# Mutations in a nanobody directed at a Bacteroidota YdhG-like protein

The target is a YdhG-like domain-containing protein from Bacteroidota.

Target sequence: MAKTDFRDIDAYHSSFSGEPLNRMQAIRELVHRVAPEAQEVISYQIPAFKIGKQFFIYYSGFKQHLSLSHPWSEALLQAFEPELKNLKVSKAAIQFPHDQPLPLDFIERLLQFRKQEVAEKS

Starting nanobody binder, numbered sequentially: QVQLVESGGGLVQAGGSLRLSCGASGTTDSIALMGWYRQASGKQRELVASILRSGRPKYADSVKGRFTISRDNAKNTVYLQMNSLKPEDTAVYYCKAYEIRRHSVNSYWGQGTQVTVSS

Here is the predicted structure of the unmutated complex.
Amino acid sequence: MAKTDFRDIDAYHSSFSGEPLNRMQAIRELVHRVAPEAQEVISYQIPAFKIGKQFFIYYSGFKQHLSLSHPWSEALLQAFEPELKNLKVSKAAIQFPHDQPLPLDFIERLLQFRKQEVAEKS
Amino acid sequence: QVQLVESGGGLVQAGGSLRLSCGASGTTDSIALMGWYRQASGKQRELVASILRSGRPKYADSVKGRFTISRDNAKNTVYLQMNSLKPEDTAVYYCKAYEIRRHSVNSYWGQGTQVTVSS
Repeated sequence: MAKTDFRDIDAYHSSFSGEPLNRMQAIRELVHRVAPEAQEVISYQIPAFKIGKQFFIYYSGFKQHLSLSHPWSEALLQAFEPELKNLKVSKAAIQFPHDQPLPLDFIERLLQFRKQEVAEKS
Repeated sequence: QVQLVESGGGLVQAGGSLRLSCGASGTTDSIALMGWYRQASGKQRELVASILRSGRPKYADSVKGRFTISRDNAKNTVYLQMNSLKPEDTAVYYCKAYEIRRHSVNSYWGQGTQVTVSS
């Protein structure tokens, strides 16, 4: 086993406490609600979800933010441009600062959009 | 639910122009993003241009300056004006609409219209 080799999401979560952990628990629950068919895995040493053979979404906890990760499509970034304008967004990550409310309604719509993209590629 | 009907495809010589139209019907009140994708023979479907209900467009790099997307919200219709056409623009062009509601996202495709650009 490598030095940071988490077996599963529970093991990953066990290295966190407080607000970062609470937020990751909320994301985990929301993913299961949006995509109950998704399977939990660890990939690149962080939590991920697969639907069939496709990666659906990644998340990771940091001291000052939570990240959602995937190589975002241009359509997704355009559709959520108003919600994203006040967030740190890169090619593959969106950061949600812990000092702001976690926007679960927006994250739900983003996950629903991803679910449509996965369905189209399968 | 939403139905999309495309028109305006055809055969054109390089350097020419075509205008594609896509009309949306049904329950269209929550269509947030409409756009055009294309699929050349043997390739994957790729985004060409898309436009928000607000009218803010995006373009693939390969078509910037040559193609213009526009939207008539009253008619629920999106248009793609294609100028300075090149043989590499040859593809089946598909209209796509994203319906974004509070708790659901759906997408809809048109049937596709062939655009053929001869050299």

Every structure and every effect on binding described here comes from computation, not experiment.

## 1. Binder positions 54 and 58

Where aspartate is put in place of Ser54 and arginine in place of Lys58, both in CDR2, the binder's predicted affinity slips. Position 54 makes no lasting contact with either side chain. Arg58 lies against target Gln78, as the lysine does, and adds a salt bridge to target Glu74. The contacts do not explain the decline, although a new negative charge at 54 may be unwelcome near this acidic surface. Neither mutation is kept.

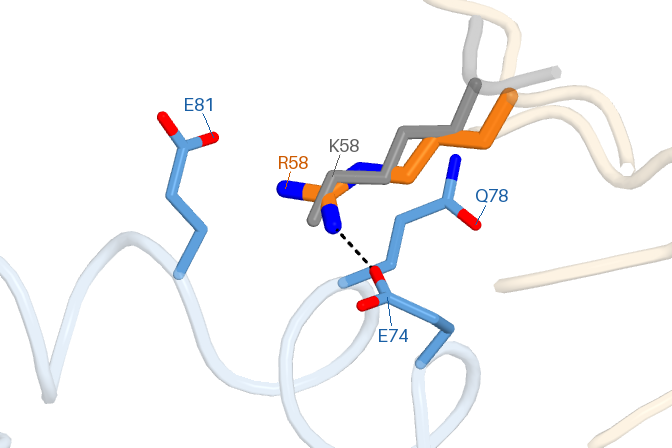
Arginine in place of Lys58 near target Glu74, Gln78 and Glu81, with the old side chain gray, the new one orange and target residues blue. Here and below, any dashes link polar atoms that lie close in one sampled model; some don't hold up in repeat predictions, and the text doesn't count them.

## 2. Binder positions 33 and 103

Checked in silico, phenylalanine in place of Leu33 (CDR1) with lysine in place of His103 (CDR3) looks like a downgrade. Phe33 covers the same target residues as leucine: Ala75, Gln78 and Ala79. Lys103 replaces a hydrogen bond to target Glu108 with a salt bridge, and binder Ile100 picks up contact with target Arg109. A rigid ring may fit the alanine patch less well, or the flexible lysine may gain little from its charge pairing, but the two effects cannot be separated. The parent sequence stands.

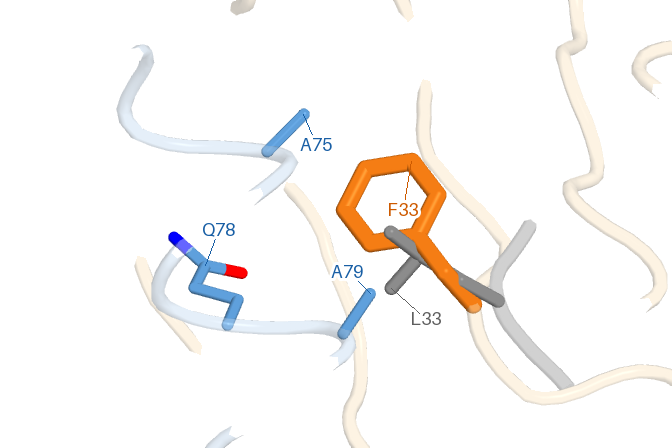
Phenylalanine in place of Leu33, with target Ala75, Gln78 and Ala79.

## 3. Binder position 107

Once asparagine is put in place of Ser107 in CDR3, the modelled interaction is undermined. Serine hydrogen-bonds to target Gln116 and Glu120, whereas asparagine holds only Glu120. Binder Ser50 also loses its backbone hydrogen bond to target Gln78, though Ile100 gains contact with target Arg109. The amide probably gives up the Gln116 interaction without offering much in return, and it is discarded.

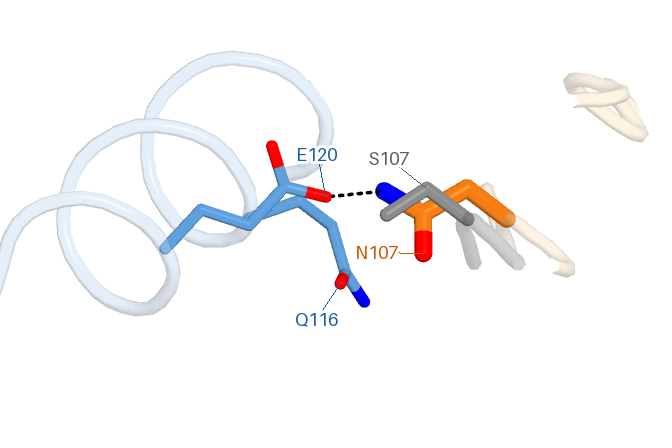
Asparagine in place of Ser107, with target Gln116 and Glu120.

## 4. Binder positions 52 and 98

With isoleucine in place of Leu52 (CDR2) and proline in place of Tyr98 (CDR3), predicted binding deteriorates sharply. In the parent sequence, Leu52 rests on target Gln78 and Tyr98 on target Phe113. The candidate cannot be placed reliably on the target. Proline is a plausible cause, since it removes an aromatic contact and constrains the backbone, but isoleucine may contribute. Both are dropped.

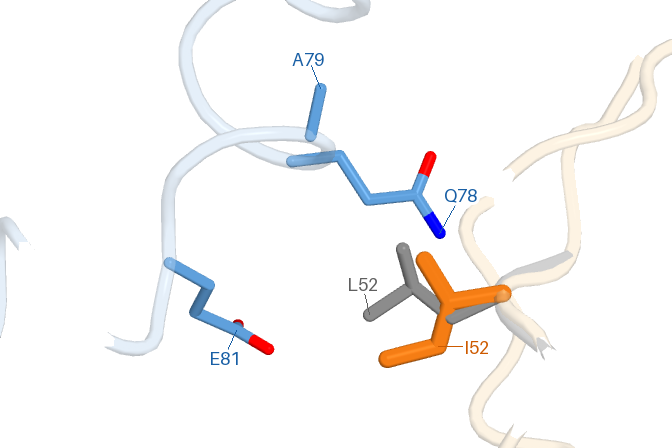
Isoleucine in place of Leu52, overlaid on the parent's pose, with target Gln78, Ala79 and Glu81.

## 5. Binder position 104

With alanine in place of Ser104 in CDR3, predicted binding is maintained. Either side chain only grazes target Gln112, so the hydroxyl appears dispensable. Nearby, binder Ile100 gains contact with target Arg109 and Phe113, and His103 gains a backbone hydrogen bond to target Gln112, while Val105 loses one to target Gln116. These shifts bring no net benefit, and serine stays.

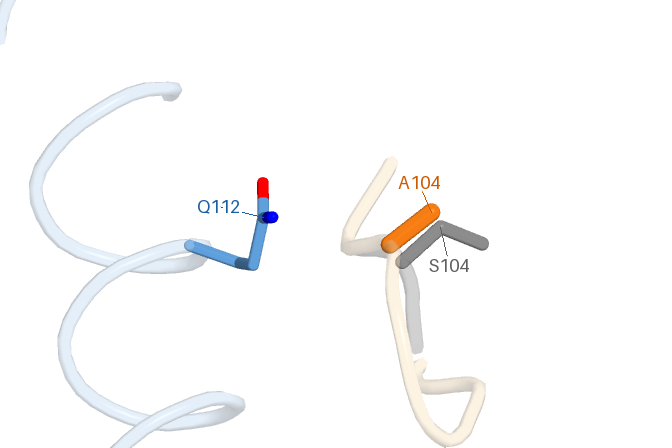
Alanine in place of Ser104, with target Gln112.

## 6. Binder position 105

Phenylalanine in place of Val105, against the parent sequence, gives a large predicted advantage to the parent. This CDR3 valine nestles against target Gln112 and Phe113 and makes a backbone hydrogen bond to target Gln116. With phenylalanine, no dependable binding geometry emerges. The site probably has too little room for a ring so close to the target helix, and valine is retained.

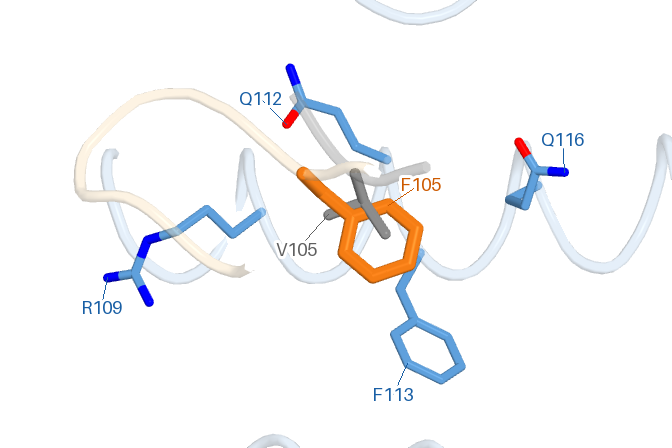
Phenylalanine in place of Val105, with target Arg109, Gln112, Phe113 and Gln116.

## 7. Binder positions 50 and 58

Where arginine is put in place of both Ser50 and Lys58 in CDR2, predicted affinity climbs steeply. Arg50 preserves the serine's hydrogen bonds with target Gln78, and reaches further to lie against Ala75 and hydrogen-bond to the backbone of Glu74. Arg58 stays on Gln78 and forms a salt bridge with target Glu81. The CDR3 contacts shift as in candidate 5.

Long, positively charged hydrogen-bond donors plausibly suit this glutamate-flanked site. Arg58 also appears in the weaker candidate 1, which points toward Arg50 or the pairing, but neither mutation is tested alone. Both enter the parent sequence.

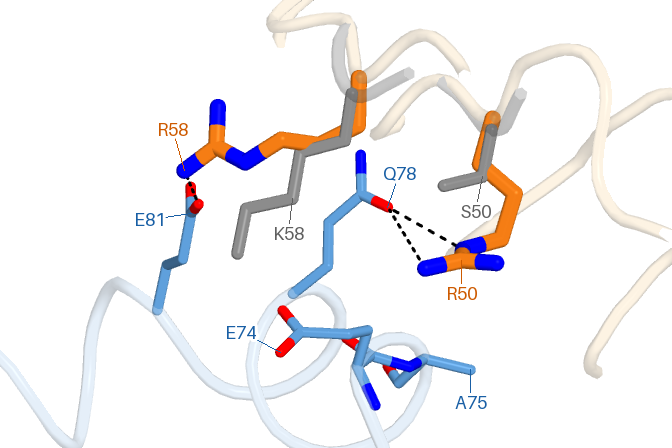
Arginines in place of Ser50 and Lys58, with target Glu74, Ala75, Gln78 and Glu81.

## 8. Binder position 52

Threonine in place of Leu52, checked in silico, looks like an upgrade. Leucine touches target Gln78 and Ala79 in the current parent, while threonine touches only Gln78. The contacts alone do not account for the gain. A smaller, more polar side chain may sit more comfortably between the neighbouring arginines and the glutamine. Thr52 is carried forward.

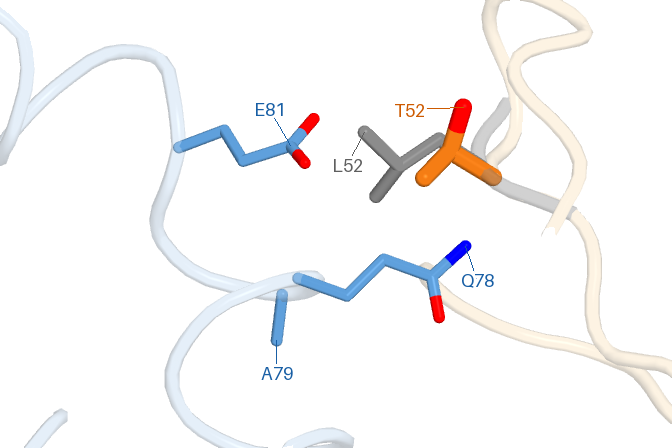
Threonine in place of Leu52, with target Gln78, Ala79 and Glu81.

## 9. Binder positions 50 and 58

Once lysine is put in place of both Arg50 and Arg58, the modelled interaction is severely undermined. The parent's arginines engage target Ala75, Gln78 and Glu81, but the lysine pair yields no trustworthy complex. Because the charge is unchanged, the result suggests that arginine's reach or its flat, hydrogen-bonding guanidinium group matters at one or both positions. The arginines remain.

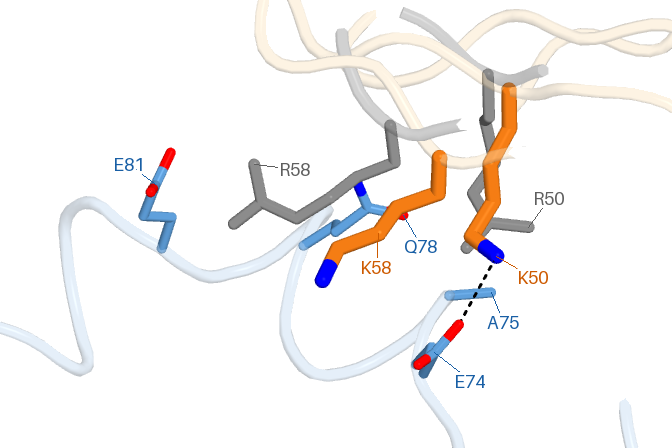
Lysines in place of Arg50 and Arg58, with target Glu74, Ala75, Gln78 and Glu81.

## 10. Binder position 33

With lysine in place of Leu33, computed binding deteriorates greatly. Leucine covers target Ala75, Gln78 and Ala79, and without it the binder's placement becomes uncertain. The likely difficulty is that lysine brings a charge onto a largely nonpolar patch with no partner to offset it. Leucine is kept.

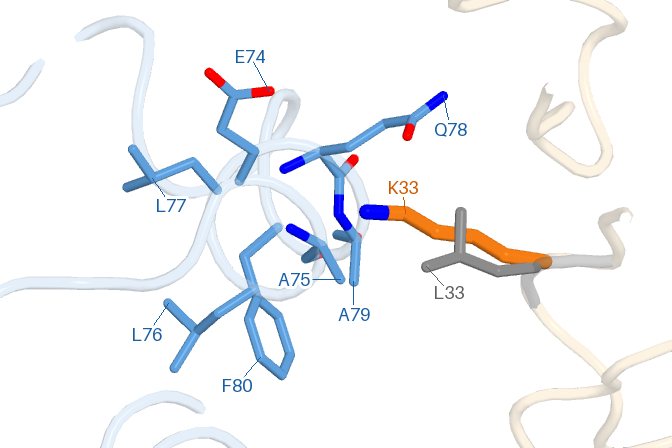
Lysine in place of Leu33, overlaid on the parent's pose, with target residues Glu74 through Phe80.

## 11. Binder position 52

With asparagine in place of Thr52, binding is predicted to hold level. Asparagine keeps the contact with target Gln78 and adds hydrogen bonds to that residue's backbone and to target Glu81, while binder Arg50 settles against Gln78. However, binder Arg58 loses its salt bridge to Glu81, and Tyr98 loses a contact it has in the parent with target Ala75. Gains and losses appear to cancel, and threonine stays.

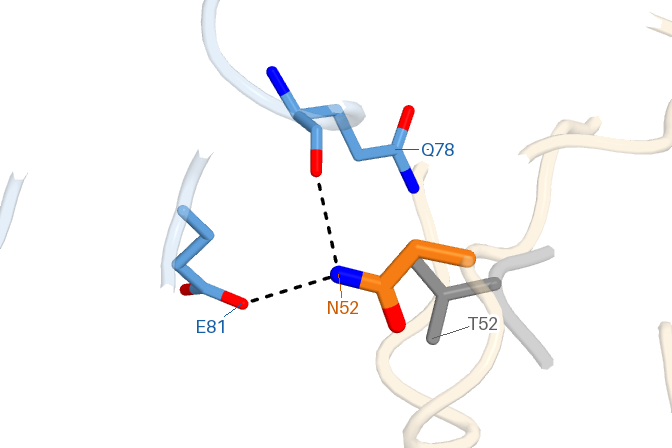
Asparagine in place of Thr52, with target Gln78 and Glu81.

## 12. Binder positions 98 and 104

Comparing phenylalanine in place of Tyr98 plus alanine in place of Ser104 with the parent sequence, the predicted advantage lies with the parent. Phe98 still meets target Phe113 but no longer reaches target Ala75. Position 104 again just brushes target Gln112. Since Ala104 alone is neutral in candidate 5, albeit on an earlier parent, loss of the tyrosine hydroxyl is the likelier cause. Neither mutation is adopted.

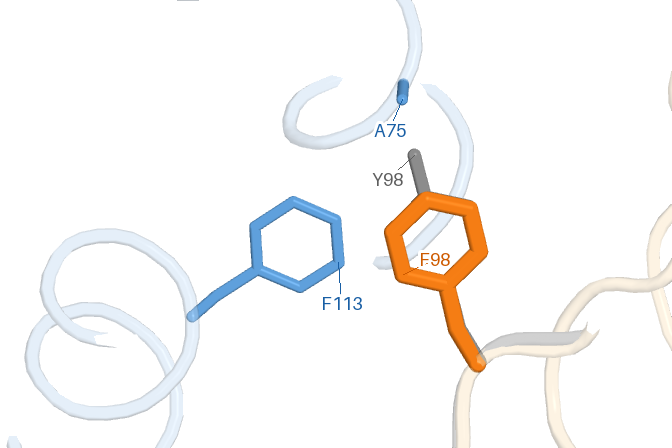
Phenylalanine in place of Tyr98, with target Ala75 and Phe113.

## 13. Binder position 107

Where phenylalanine is put in place of Ser107, predicted affinity climbs. The serine's hydrogen bonds to target Gln116 and Glu120 give way to a ring lying across Phe113, Gln116, Glu117 and Glu120. Binder Val105 regains its backbone hydrogen bond to target Gln116 and framework Trp109 forms a hydrogen bond to Glu120, although Arg50 loses its backbone bond to target Gln78.

Broad coverage of this helix face, including the nonpolar stems of its polar side chains, appears to be worth more than the bonds made by serine or asparagine. Phe107 joins the parent sequence.

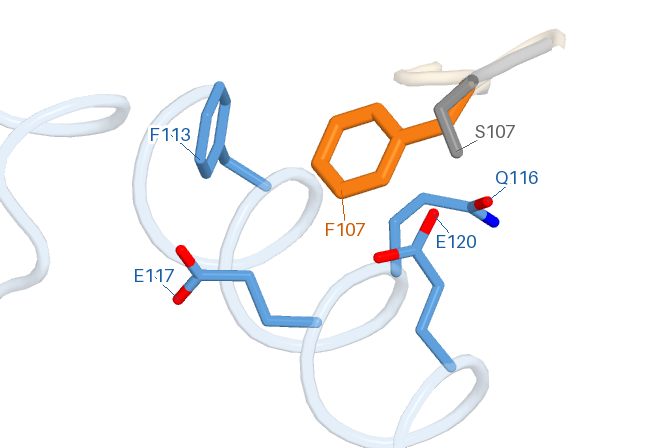
Phenylalanine in place of Ser107, with target Phe113, Gln116, Glu117 and Glu120.

## 14. Binder positions 33 and 58

Checked in silico, glycine in place of Leu33 with aspartate in place of Arg58 looks like a major downgrade. No credible pose is obtained. Glycine removes the side chain covering target Ala75, Gln78 and Ala79, and aspartate puts a negative charge where arginine pairs with target Glu81. Either could be responsible, and both are rejected.

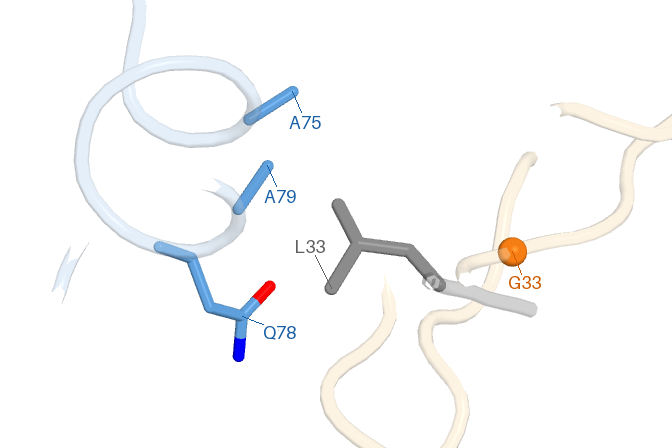
Glycine in place of Leu33, with target Ala75, Gln78 and Ala79.

## 15. Binder position 104

Once aspartate is put in place of Ser104, the modelled interaction is preserved at the parent's level. The marginal contact with target Gln112 fades and nothing replaces it. Together with the alanine result, this suggests that the side chain lies mostly outside the interface. The parent sequence is unchanged.

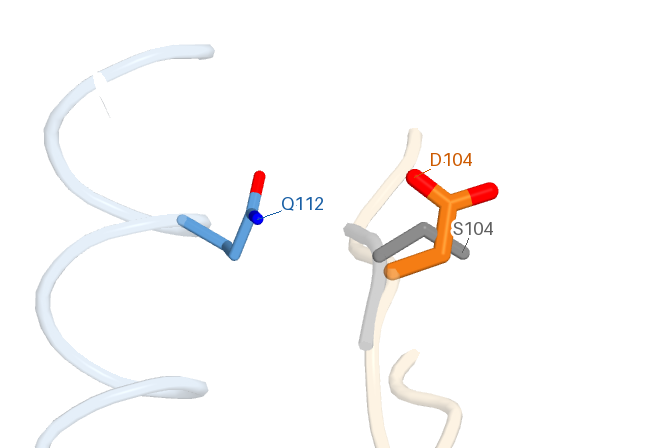
Aspartate in place of Ser104, with target Gln112.

## 16. Binder positions 33 and 103

With methionine in place of Leu33 and threonine in place of His103, predicted binding remains comparable. Methionine, flexible and nonpolar, covers target Ala75, Gln78 and Ala79 as leucine does. Thr103 loses the hydrogen bond to target Glu108 but still rests against it and keeps the backbone bond to target Gln112. Both mutations seem tolerated, unless opposing effects cancel. Neither is taken up.

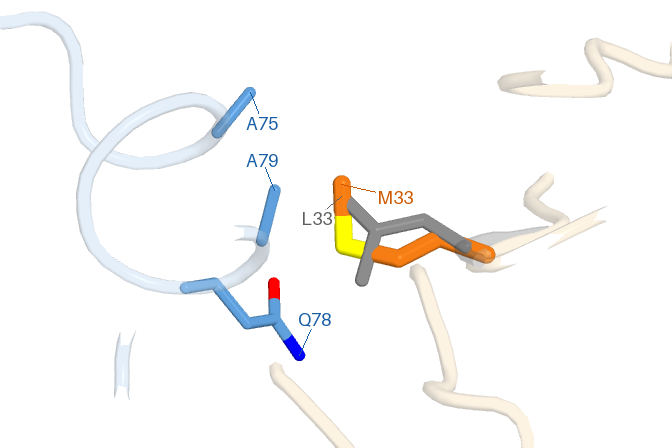
Methionine in place of Leu33, with target Ala75, Gln78 and Ala79.

## 17. Binder positions 52 and 96

With tyrosine in place of Thr52 and histidine in place of Lys96 (CDR3), predicted binding is greatly reduced. The parent's Thr52 touches target Gln78 and its Lys96 forms a salt bridge with target Glu120, whereas the candidate has no reliable pose. Tyrosine may crowd a site that suits compact residues, and the shorter, mostly neutral histidine is unlikely to sustain the salt bridge. Their shares are unresolved, and both are discarded.

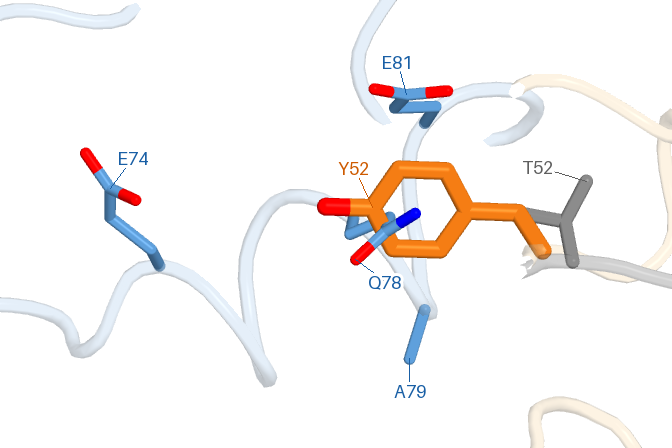
Tyrosine in place of Thr52, overlaid on the parent's pose, with target Glu74, Gln78, Ala79 and Glu81.

## Best design and what the target favors

Candidate 13 is the best design, with a confidently modelled interface and far stronger predicted binding than the starting nanobody. It carries arginine in place of Ser50 and Lys58, threonine in place of Leu52 and phenylalanine in place of Ser107.

Final sequence: QVQLVESGGGLVQAGGSLRLSCGASGTTDSIALMGWYRQASGKQRELVARITRSGRPRYADSVKGRFTISRDNAKNTVYLQMNSLKPEDTAVYYCKAYEIRRHSVNFYWGQGTQVTVSS

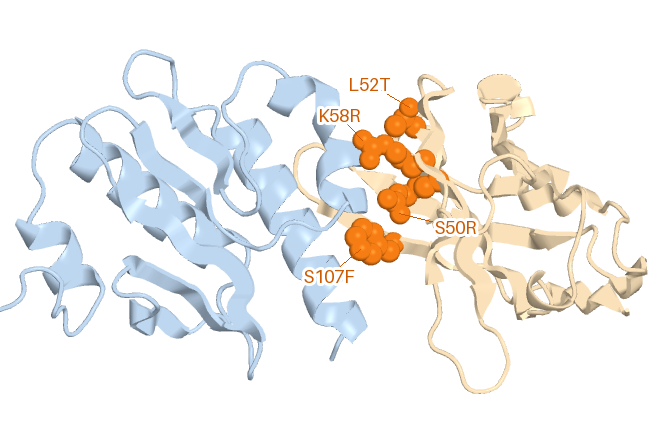
The final complex, with the target pale blue, the binder pale orange and the mutated side chains as orange spheres.

The binder spans two helical patches. At the one around target Gln78, the predictions favor a medium-sized, flexible nonpolar residue at binder position 33, over target Ala75 and Ala79, and a compact polar residue such as threonine or asparagine at 52. They also favor paired arginines at 50 and 58, which work alongside the unchanged Arg56 to engage target Gln78 and Glu81.

At the patch around target Phe113, the predictions favor tyrosine at binder position 98, a small nonpolar residue such as valine at 105, and an aromatic ring at 107. Binder Ile100, never varied, adds contact with target Phe80, Arg109 and Phe113, while Lys96 and Trp109 hold target Glu120. Binder position 104 is permissive, and 103 appears to accept threonine as well as histidine.

The clearest things to avoid are lysine at 33, a bulky ring at 105, asparagine at 107 and lysines substituting for the arginine pair. Glycine or phenylalanine at 33, tyrosine at 52, aspartate at 54 or 58, histidine at 96, and proline or phenylalanine at 98 are also suspect, though each is seen only alongside another mutation. An added salt bridge or hydrogen bond does not by itself improve predicted binding, and the models appear to favor side chains whose size and shape fit the helical surface.